Designing a Binder for a Ribosomal Processing Cysteine Protease: A Worked Example

The target is the ribosomal processing cysteine protease Prp from Lactobacillaceae.

Target sequence: MIKAIFFQDQNSNFSSFSITGHAESGPYGQDIVCAAVSGLSITIINGLKDIANDNPQVIIDEDNGGLMKVDKLSSQHDTQILLETFYNGIADMAESYPKNLTLKLKTQ

Starting design, a minibinder of 81 residues: MLTEEDPRAEEIYEALDIYVGVIEGLIERGIKRPENLRLFESEARYYERKIEALEGVDPEYLEAAKEKLEEFKALVEEYRQ

Every structure and outcome below was computed by a structure prediction model; none was measured in the laboratory.

The first round put aspartate in place of Glu11, in helix 1 of the binder. Glu11 lay against the target's Tyr28, Gly29, Asp31 and Ile32, and its side chain hydrogen-bonded to the backbone of Gly29, Gln30 and Asp31, despite the like charge of Asp31 nearby. Grafting this mutation onto the starting design was predicted to loosen its grip on the target, so the starting design remained the current lead. The model could not place the variant reliably, so its new contacts are unknown. Aspartate keeps the charge but is shorter, and may have reached the loop less well.

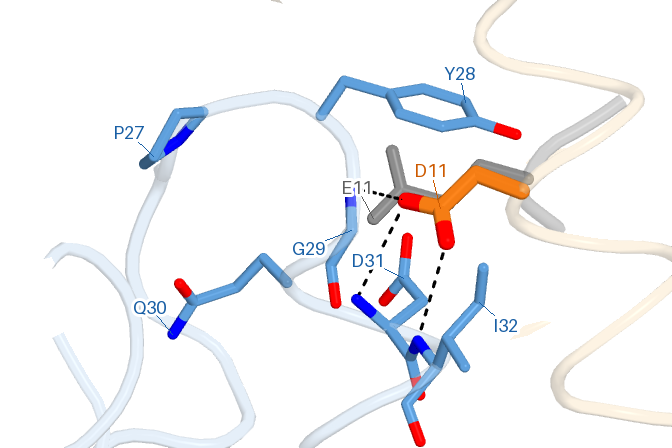
Aspartate (orange) in place of Glu11 (gray), with target residues Tyr28, Gly29, Gln30, Asp31 and Ile32 in blue. Each close-up shows one of several predicted models, with close polar atoms joined by dashes; the text goes by what most predictions agree on, which may be fewer bonds.

The next round put lysine at the same position, again replacing Glu11 and its hydrogen bonds to the target's 29–31 backbone. With lysine in the binder, predicted affinity for the target fell sharply, and the current lead stood. No trustworthy placement emerged. Lysine would have replaced a like charge near the target's Asp31 with an opposite one, yet that did not rescue the design; the acid's hydrogen bonds probably mattered more.

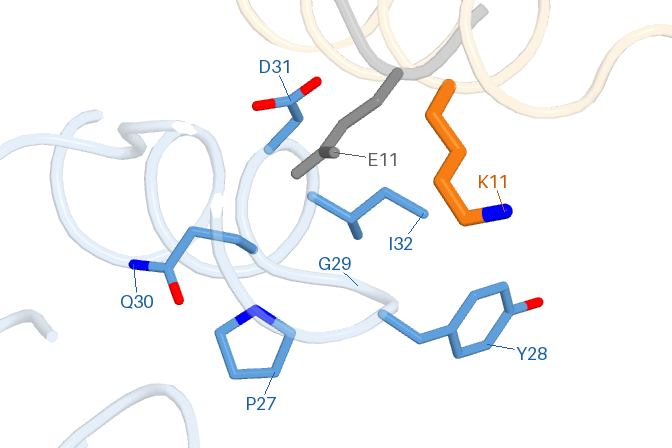
Lysine in place of Glu11, near target residues Tyr28, Gly29, Gln30, Asp31 and Ile32.

Four mutations then came together: glutamate in place of Arg8, leucine in place of Glu11, tyrosine in place of Leu26 and arginine in place of Lys50. Arg8 had only a marginal contact with the target's Gly26. Leu26, in helix 1, rested on the target's Ile42, and Lys50, in helix 2, formed a salt bridge with its Asp31. Verdict on the set: a predicted loss, and the lead was unchanged. The new contacts could not be read with confidence. Leucine cannot make the side-chain hydrogen bonds of Glu11, which may have contributed, but the set does not isolate any one mutation.

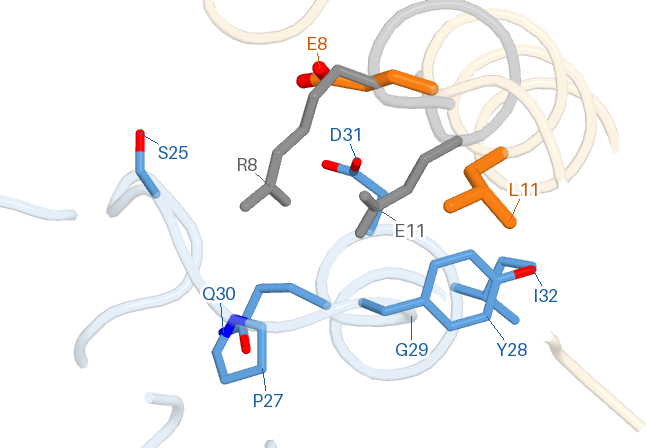
Leucine in place of Glu11 and glutamate in place of Arg8, near target residues Tyr28, Gly29, Gln30 and Asp31.

Another set of four combined glutamine in place of Glu11, lysine in place of Glu35, isoleucine in place of Leu39 and histidine in place of Lys50. Glu35, in helix 2, paired with the target's Lys49 and touched Val58; Leu39 sat on its Ile42 and Met68; Lys50 paired with its Asp31. The combined change was predicted to hurt binding badly, and the current lead was kept. The model gave no dependable arrangement. Lysine at 35 would set like charges against each other at the target's Lys49, a plausible part of the cost.

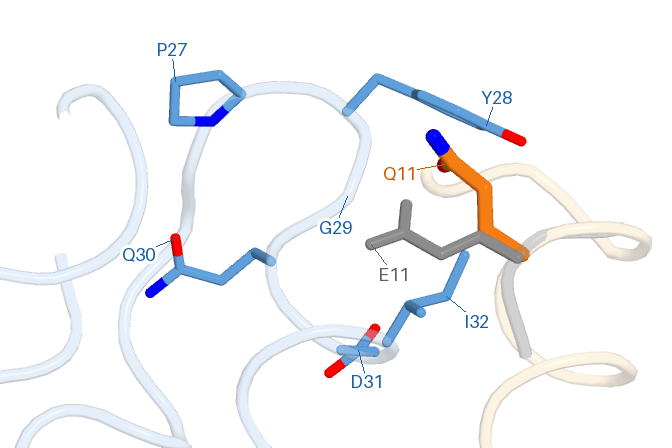
Glutamine in place of Glu11, laid onto the earlier design's pose, near target residues Tyr28, Gly29, Gln30 and Asp31.

The following round joined leucine in place of Glu14, methionine in place of Val22, glutamine in place of Glu43 and arginine in place of Tyr46. Glu14 touched the target's Ile32, and Val22 made slight contact with Gly39 and Ile42. In helix 2, Glu43 contacted and hydrogen-bonded to the target's His22, while Tyr46 lay on His22 and hydrogen-bonded to its backbone and to Asp31. Grafting the set onto the current lead was predicted to loosen its grip on the target, so it was dropped. The resulting pose was too uncertain to interpret. Losing the aromatic Tyr46 may have mattered, though three other mutations accompanied it.

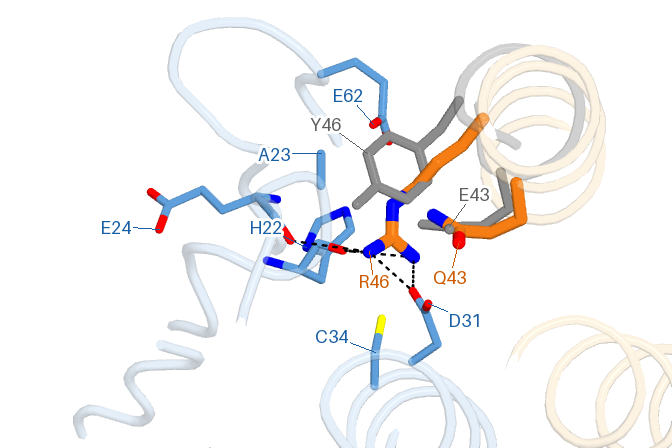
Arginine in place of Tyr46 and glutamine in place of Glu43, near target residues His22, Ala23, Asp31 and Glu62.

Next came isoleucine in place of Val22 and phenylalanine in place of Leu39. Val22 only grazed the target's Gly39 and Ile42; Leu39 covered its Ile42 and Met68. With both mutations in the binder, predicted affinity for the target rose, and this design became the current lead. Phe39 now touched the target's Ser38, Ile42, Ile60, Gly66 and Met68, and Ile22 rested on Gly39, while the neighboring Arg38 lost its contact with Ile60. The larger aromatic side chain probably filled this nonpolar patch better, though the contribution of Ile22 was not separated.

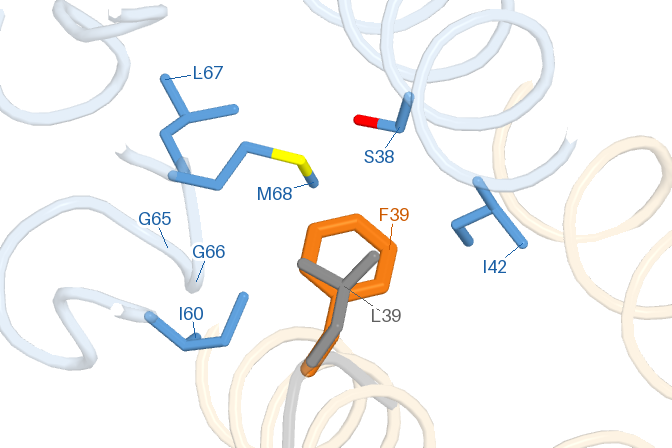
Phenylalanine in place of Leu39, near target residues Ser38, Ile42, Ile60, Gly66 and Met68.

From the new lead, one round combined arginine in place of Glu11, isoleucine in place of Leu26, isoleucine in place of Phe39 and tyrosine in place of Phe40. Glu11 still held the target's 29–31 backbone, Leu26 and Phe40 both touched its Ile42, and Phe39 covered the patch just described. Verdict: a large predicted loss, with the lead retained. The model was unsure of the complex. Arginine reverses the charge at position 11, as lysine had, which is one likely contributor among four mutations.

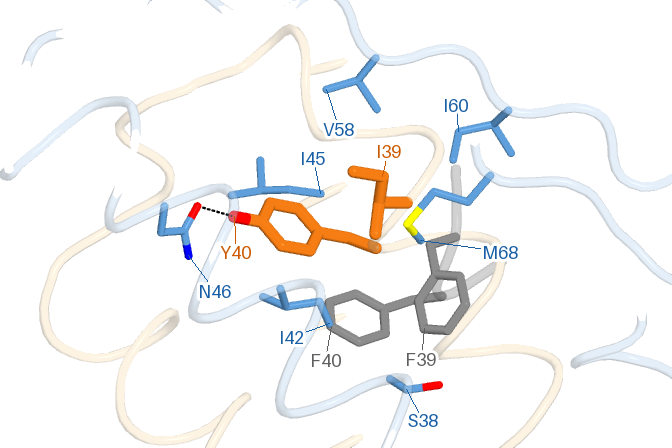
Isoleucine in place of Phe39 and tyrosine in place of Phe40, near target residues Ser38, Ile42, Ile60 and Met68.

Proline in place of Glu14, aspartate in place of Phe39, asparagine in place of Glu43 and histidine in place of Lys50 followed. Glu14 touched the target's Ile32, Phe39 covered its nonpolar patch, Glu43 now made only light contact with His22, Gly65 and Gly66, and Lys50 paired with Asp31. The change was predicted to hurt binding severely, leaving the lead in place. No contacts could be assigned confidently. A charged aspartate is poorly suited to the greasy surroundings of Phe39, a probable but unisolated cause.

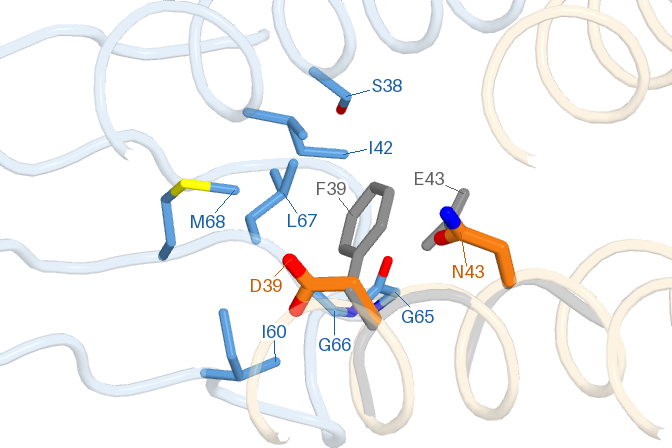
Aspartate in place of Phe39 and asparagine in place of Glu43, laid onto the earlier design's pose, near target residues Ser38, Ile42, Ile60 and Met68.

Another round brought isoleucine in place of Leu26, glutamate in place of Ile31, tyrosine in place of Ser42 and leucine in place of Tyr47. Leu26 sat on the target's Ile42, and Ile31, in the loop between helices 1 and 2, brushed its Asn46. Ser42 touched Glu62 and hydrogen-bonded to the backbone of Glu62 and Gly66; Tyr47 contacted and hydrogen-bonded to Asp31. Grafting these onto the current lead was predicted to loosen its grip on the target greatly, so the lead held its place. The model's placement was unreliable. Leucine cannot replace Tyr47's hydrogen bond, which may explain part of the loss.

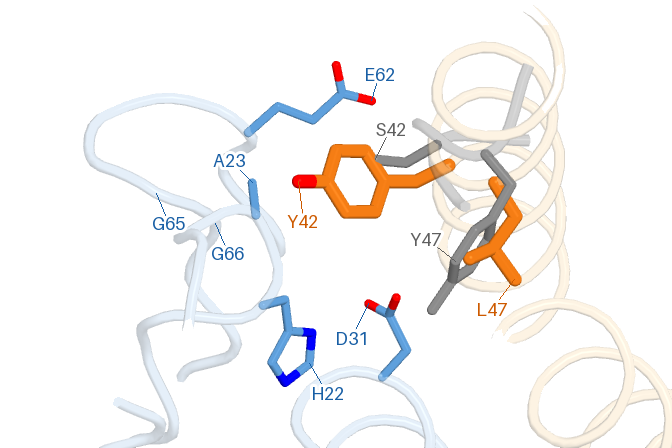
Tyrosine in place of Ser42 and leucine in place of Tyr47, near target residues His22, Asp31, Glu62 and Gly66.

Two mutations made up the next round: phenylalanine in place of Glu35 and asparagine in place of Phe39. Glu35 paired with the target's Lys49 and touched Val58, and Phe39 spanned Ser38, Ile42, Ile60, Gly66 and Met68. With this pair in the binder, predicted affinity for the target fell, and the lead stayed. Here the contacts were readable. Phe35 reached the target's Ile45, Lys49 and Val58 but had no salt bridge, while Asn39 kept only Ile60; Lys50 gained a contact with Asp31. The small, polar asparagine probably left the nonpolar patch poorly covered, although the lost charge pair may also have counted.

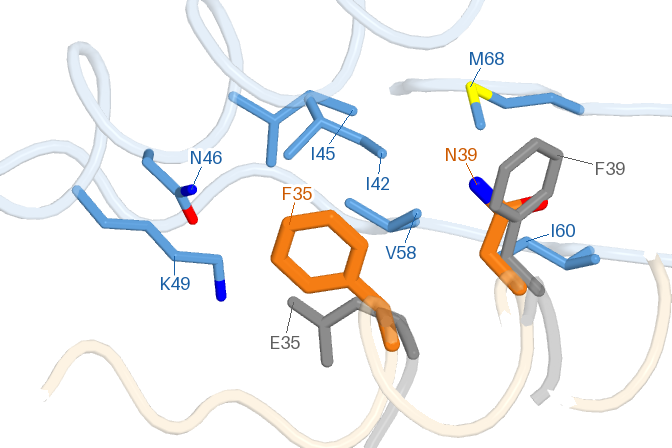
Phenylalanine in place of Glu35 and asparagine in place of Phe39, near target residues Ile42, Ile45, Lys49, Val58 and Ile60.

A single mutation came next, methionine in place of Tyr19. This helix 1 residue lay against the target's Ala35 and Ser38. Verdict: a large predicted loss, and the lead was unchanged. The new side chain's contacts could not be determined. Because nothing else was altered, the loss belongs to this position; methionine lacks tyrosine's aromatic ring and hydroxyl, and either could be the reason.

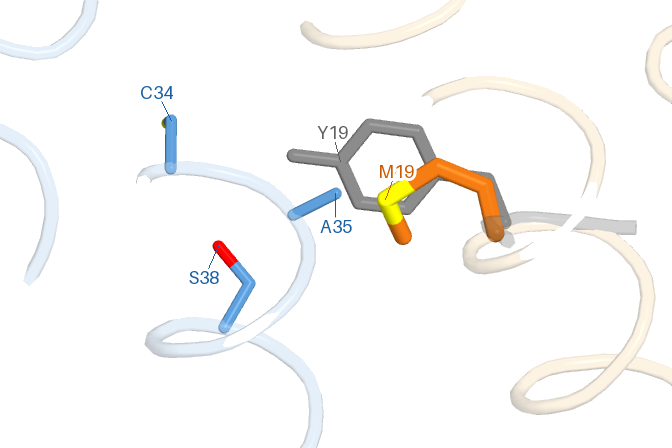
Methionine in place of Tyr19, near target residues Cys34, Ala35 and Ser38.

The round after it combined lysine in place of Arg33, leucine in place of Phe40, leucine in place of Glu43 and leucine in place of Tyr47. Arg33, in the loop, paired with the target's Asp50 and hydrogen-bonded to Asn46 while lying against the like-charged Lys49. Phe40 touched Ile42, Glu43 made light contact near His22, and Tyr47 hydrogen-bonded to Asp31. The set was predicted to hurt binding badly, and the lead was kept. The complex was not confidently resolved. Lysine preserves the charge of Arg33, so lost polar and aromatic groups elsewhere are at least as likely a cause.

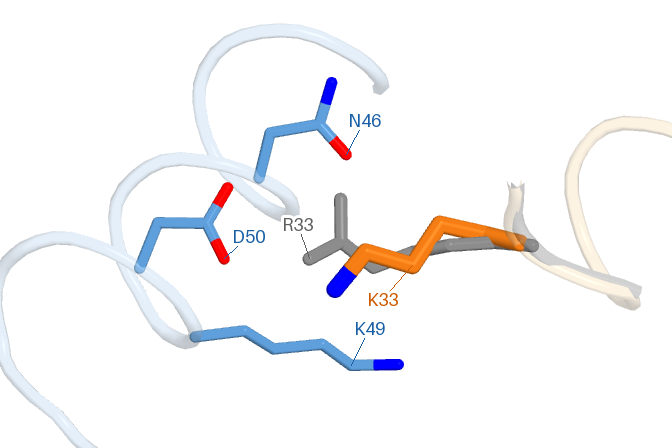
Lysine in place of Arg33, laid onto the earlier design's pose, near target residues Asn46, Lys49 and Asp50.

Then valine in place of Ile22, serine in place of Arg33, isoleucine in place of Glu35 and histidine in place of Arg38 arrived together. Ile22 rested on the target's Gly39, Arg33 paired with Asp50, Glu35 paired with Lys49, and Arg38 lightly touched Ile60 and Glu62. Grafting the four onto the current lead was predicted to loosen its grip on the target dramatically, so they were discarded. No usable pose resulted. Serine and isoleucine are uncharged and could not keep the two salt bridges, a likely source of the loss.

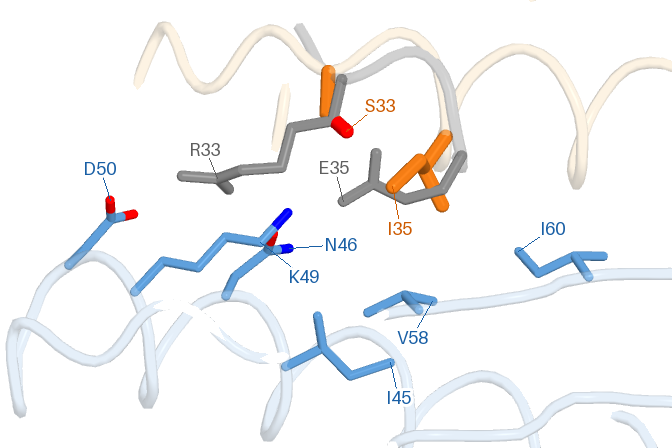
Isoleucine in place of Glu35 and serine in place of Arg33, near target residues Asn46, Lys49, Asp50 and Val58.

Methionine in place of Asn36 was then tested alone. Asn36, in helix 2, had only slight contact with the target's Ile42 and Asn46. With methionine in the binder, predicted affinity for the target rose, and the variant became the current lead. Met36 lay on the target's Ile42 and Ile45, while Tyr47 exchanged its hydrogen bond with Asp31 for one with His22. The likely reason is a nonpolar side chain meeting nonpolar neighbors where a polar one had sat.

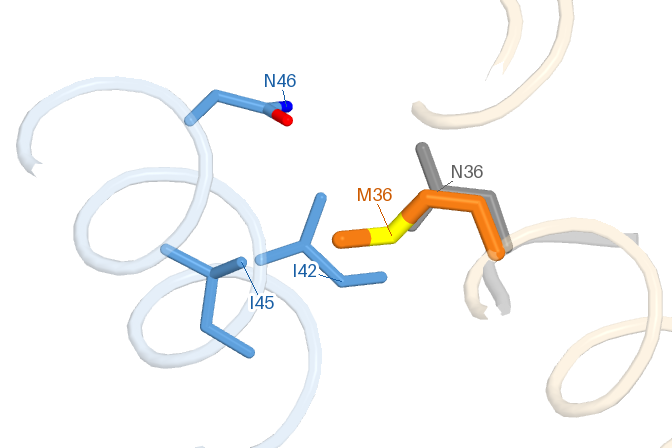
Methionine in place of Asn36, near target residues Ile42, Ile45 and Asn46.

The next pair was alanine in place of Ser42 and valine in place of Tyr46. Ser42 touched the target's Glu62 and hydrogen-bonded to its backbone. Tyr46 lay on His22 and Ala23, with hydrogen bonds to the His22 backbone and to Asp31. Verdict: neutral by prediction, so the lead was not replaced. Ala42 had only faint contacts around residues 60 to 65, and Val46 touched Ala23 and Gly65. Tyr47 lost its contacts with His22, but Arg49 gained a hydrogen bond to the backbone of Asn64. That gain may have offset some of the losses.

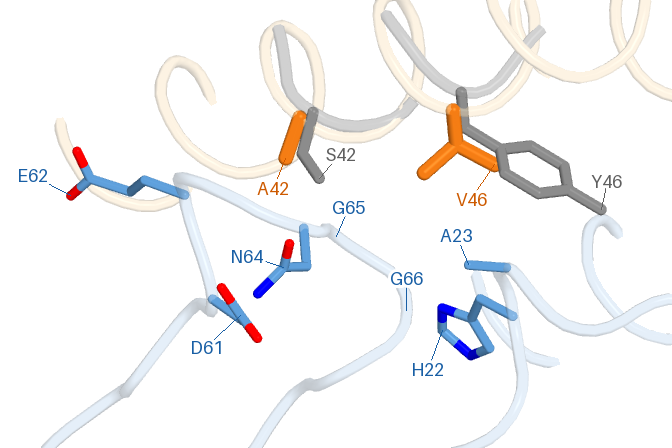
Valine in place of Tyr46 and alanine in place of Ser42, near target residues His22, Ala23, Glu62, Asn64 and Gly65.

Aspartate in place of Glu11 returned, now with lysine in place of Ile18, glutamine in place of Tyr19 and methionine in place of Arg38. Glu11 made its usual hydrogen bonds to the target's 29–31 backbone, Ile18 touched Ala35, Tyr19 contacted Ala35 and Ser38 with a hydrogen bond to Ser38, and Arg38 paired with Glu62. The change was predicted to hurt binding badly, and the lead survived. The model offered no secure contacts. Replacing aromatic Tyr19 is a plausible contributor, given the methionine result, but the set cannot prove it.

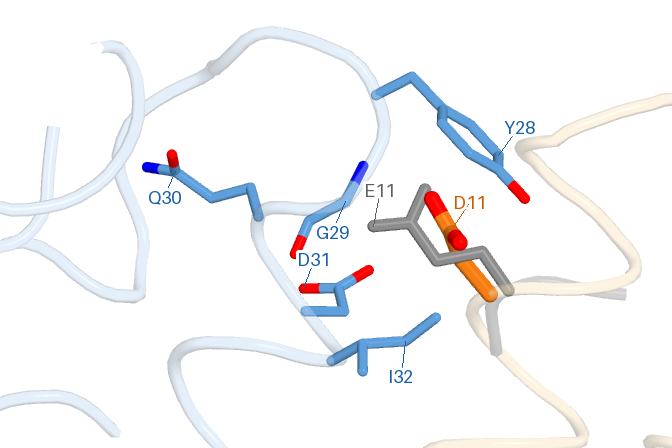
Aspartate in place of Glu11, laid onto the earlier design's pose, near target residues Tyr28, Gly29, Gln30 and Asp31.

Aspartate in place of Glu11 appeared once more, with glutamate in place of Pro7, glutamate in place of Arg38 and alanine in place of Ser42. Pro7 touched the target's Tyr28, Glu11 held the 29–31 backbone, Arg38 paired with Glu62, and Ser42 hydrogen-bonded to the backbone of Glu62. Grafting this set onto the current lead was predicted to improve its grip on the target, and it became the new lead. Asp11 kept every earlier contact and added a hydrogen bond to the backbone of Ile32; Glu7 still touched Tyr28, Glu38 moved to Ile60, and Ala42 stayed against Glu62. Tyr47 regained its hydrogen bond to Asp31 and lost the one to His22, while Tyr46 lost its bond to Asp31. The extra bond from Asp11 may have helped, but the contacts do not settle which mutation did.

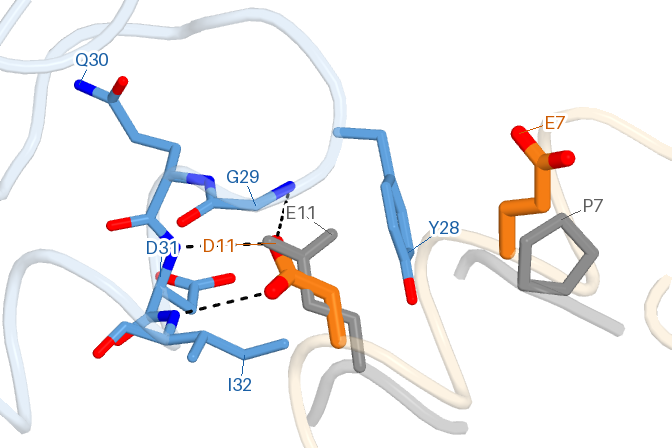
Aspartate in place of Glu11 and glutamate in place of Pro7, near target residues Tyr28, Gly29, Gln30, Asp31 and Ile32.

The following round combined glutamine in place of Glu5, phenylalanine in place of Met36, glutamate in place of Tyr46 and arginine in place of Glu67. Glu5, in helix 1, and Glu67, in helix 3, had no steady contact with the target. Met36 lay on its Ile42 and Ile45, and Tyr46 touched His22 and Ala23 with a hydrogen bond to the His22 backbone. With all four in the binder, predicted affinity for the target rose, and the design became the current lead. Phe36 kept both isoleucines and added Asn46, which Ile31 now touched too. Glu46 retained its two neighbors without the hydrogen bond, and positions 5 and 67 remained clear of the target. The larger aromatic ring at 36 is the likeliest help, though it was not tested alone.

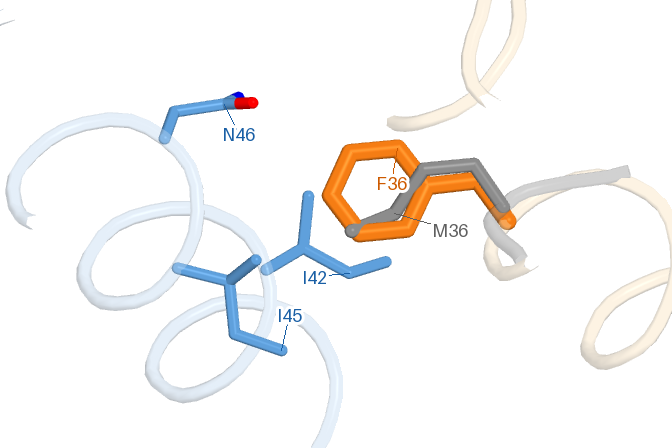
Phenylalanine in place of Met36, near target residues Ile42, Ile45 and Asn46.

Tryptophan in place of Tyr19, tryptophan in place of Arg33, arginine in place of Ala42 and valine in place of Glu46 came next. Tyr19 contacted the target's Ala35 and Ser38 and hydrogen-bonded to Ser38, Arg33 paired with Asp50, Ala42 touched Glu62, and Glu46 lay on His22 and Ala23. Verdict: a large predicted loss, and the lead was not displaced. The variant's pose was too doubtful to read. Tryptophan at 33 has no charge to pair with Asp50, which may be part of the reason.

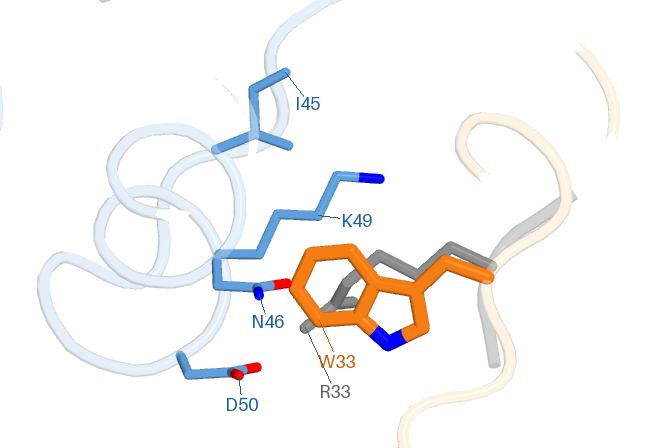
Tryptophan in place of Arg33, laid onto the earlier design's pose, near target residues Asn46, Lys49 and Asp50.

That was the last round, and the lead carrying Phe36 and Glu46 finished as the best design, predicted to be far better than the start.

Final design: MLTEQDERAEDIYEALDIYVGIIEGLIERGIKRPEFLEFFEAEAREYERKIEALEGVDPEYLEAAKRKLEEFKALVEEYRQ

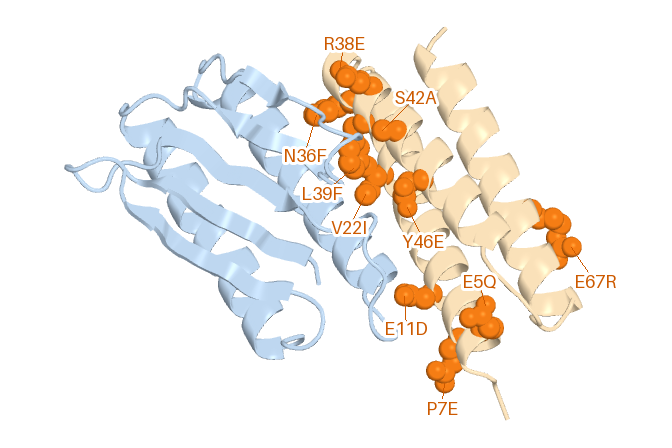
The whole final complex, with the target in pale blue, the binder in pale orange and the side chains that differ from the start as orange spheres.

Taken together, the predictions favor a binder that covers the target's nonpolar patch and respects the charges around it. Position 39 is best served by a large aromatic side chain against Ile42, Ile60 and Met68; isoleucine, aspartate and asparagine there appeared only in losing sets. Position 36 wants a nonpolar residue against Ile42 and Ile45: methionine helped by itself, and phenylalanine was part of a further gain. Tyr19 is worth keeping beside Ala35 and Ser38, since methionine alone was costly and glutamine and tryptophan fell in losing sets.

Around these, charge and hydrogen bonding matter. Position 11 favors an acid that can bond to the backbone of residues 29 to 31. Lysine alone was very costly, while aspartate lost alone but was carried in a winning set, so its value seems to depend on context. Keeping Arg33 for Asp50, Glu35 for Lys49, and Lys50 and Tyr47 for Asp31 is the safer course, although their replacements were never tested singly. Position 42 tolerates a small alanine, whereas tyrosine and arginine came only in losing sets. Positions 38 and 46 accept glutamate in company with other changes. What the predictions advise against is a polar or charged residue in the nonpolar patch, a reversed charge at 11, and giving up several polar contacts at once.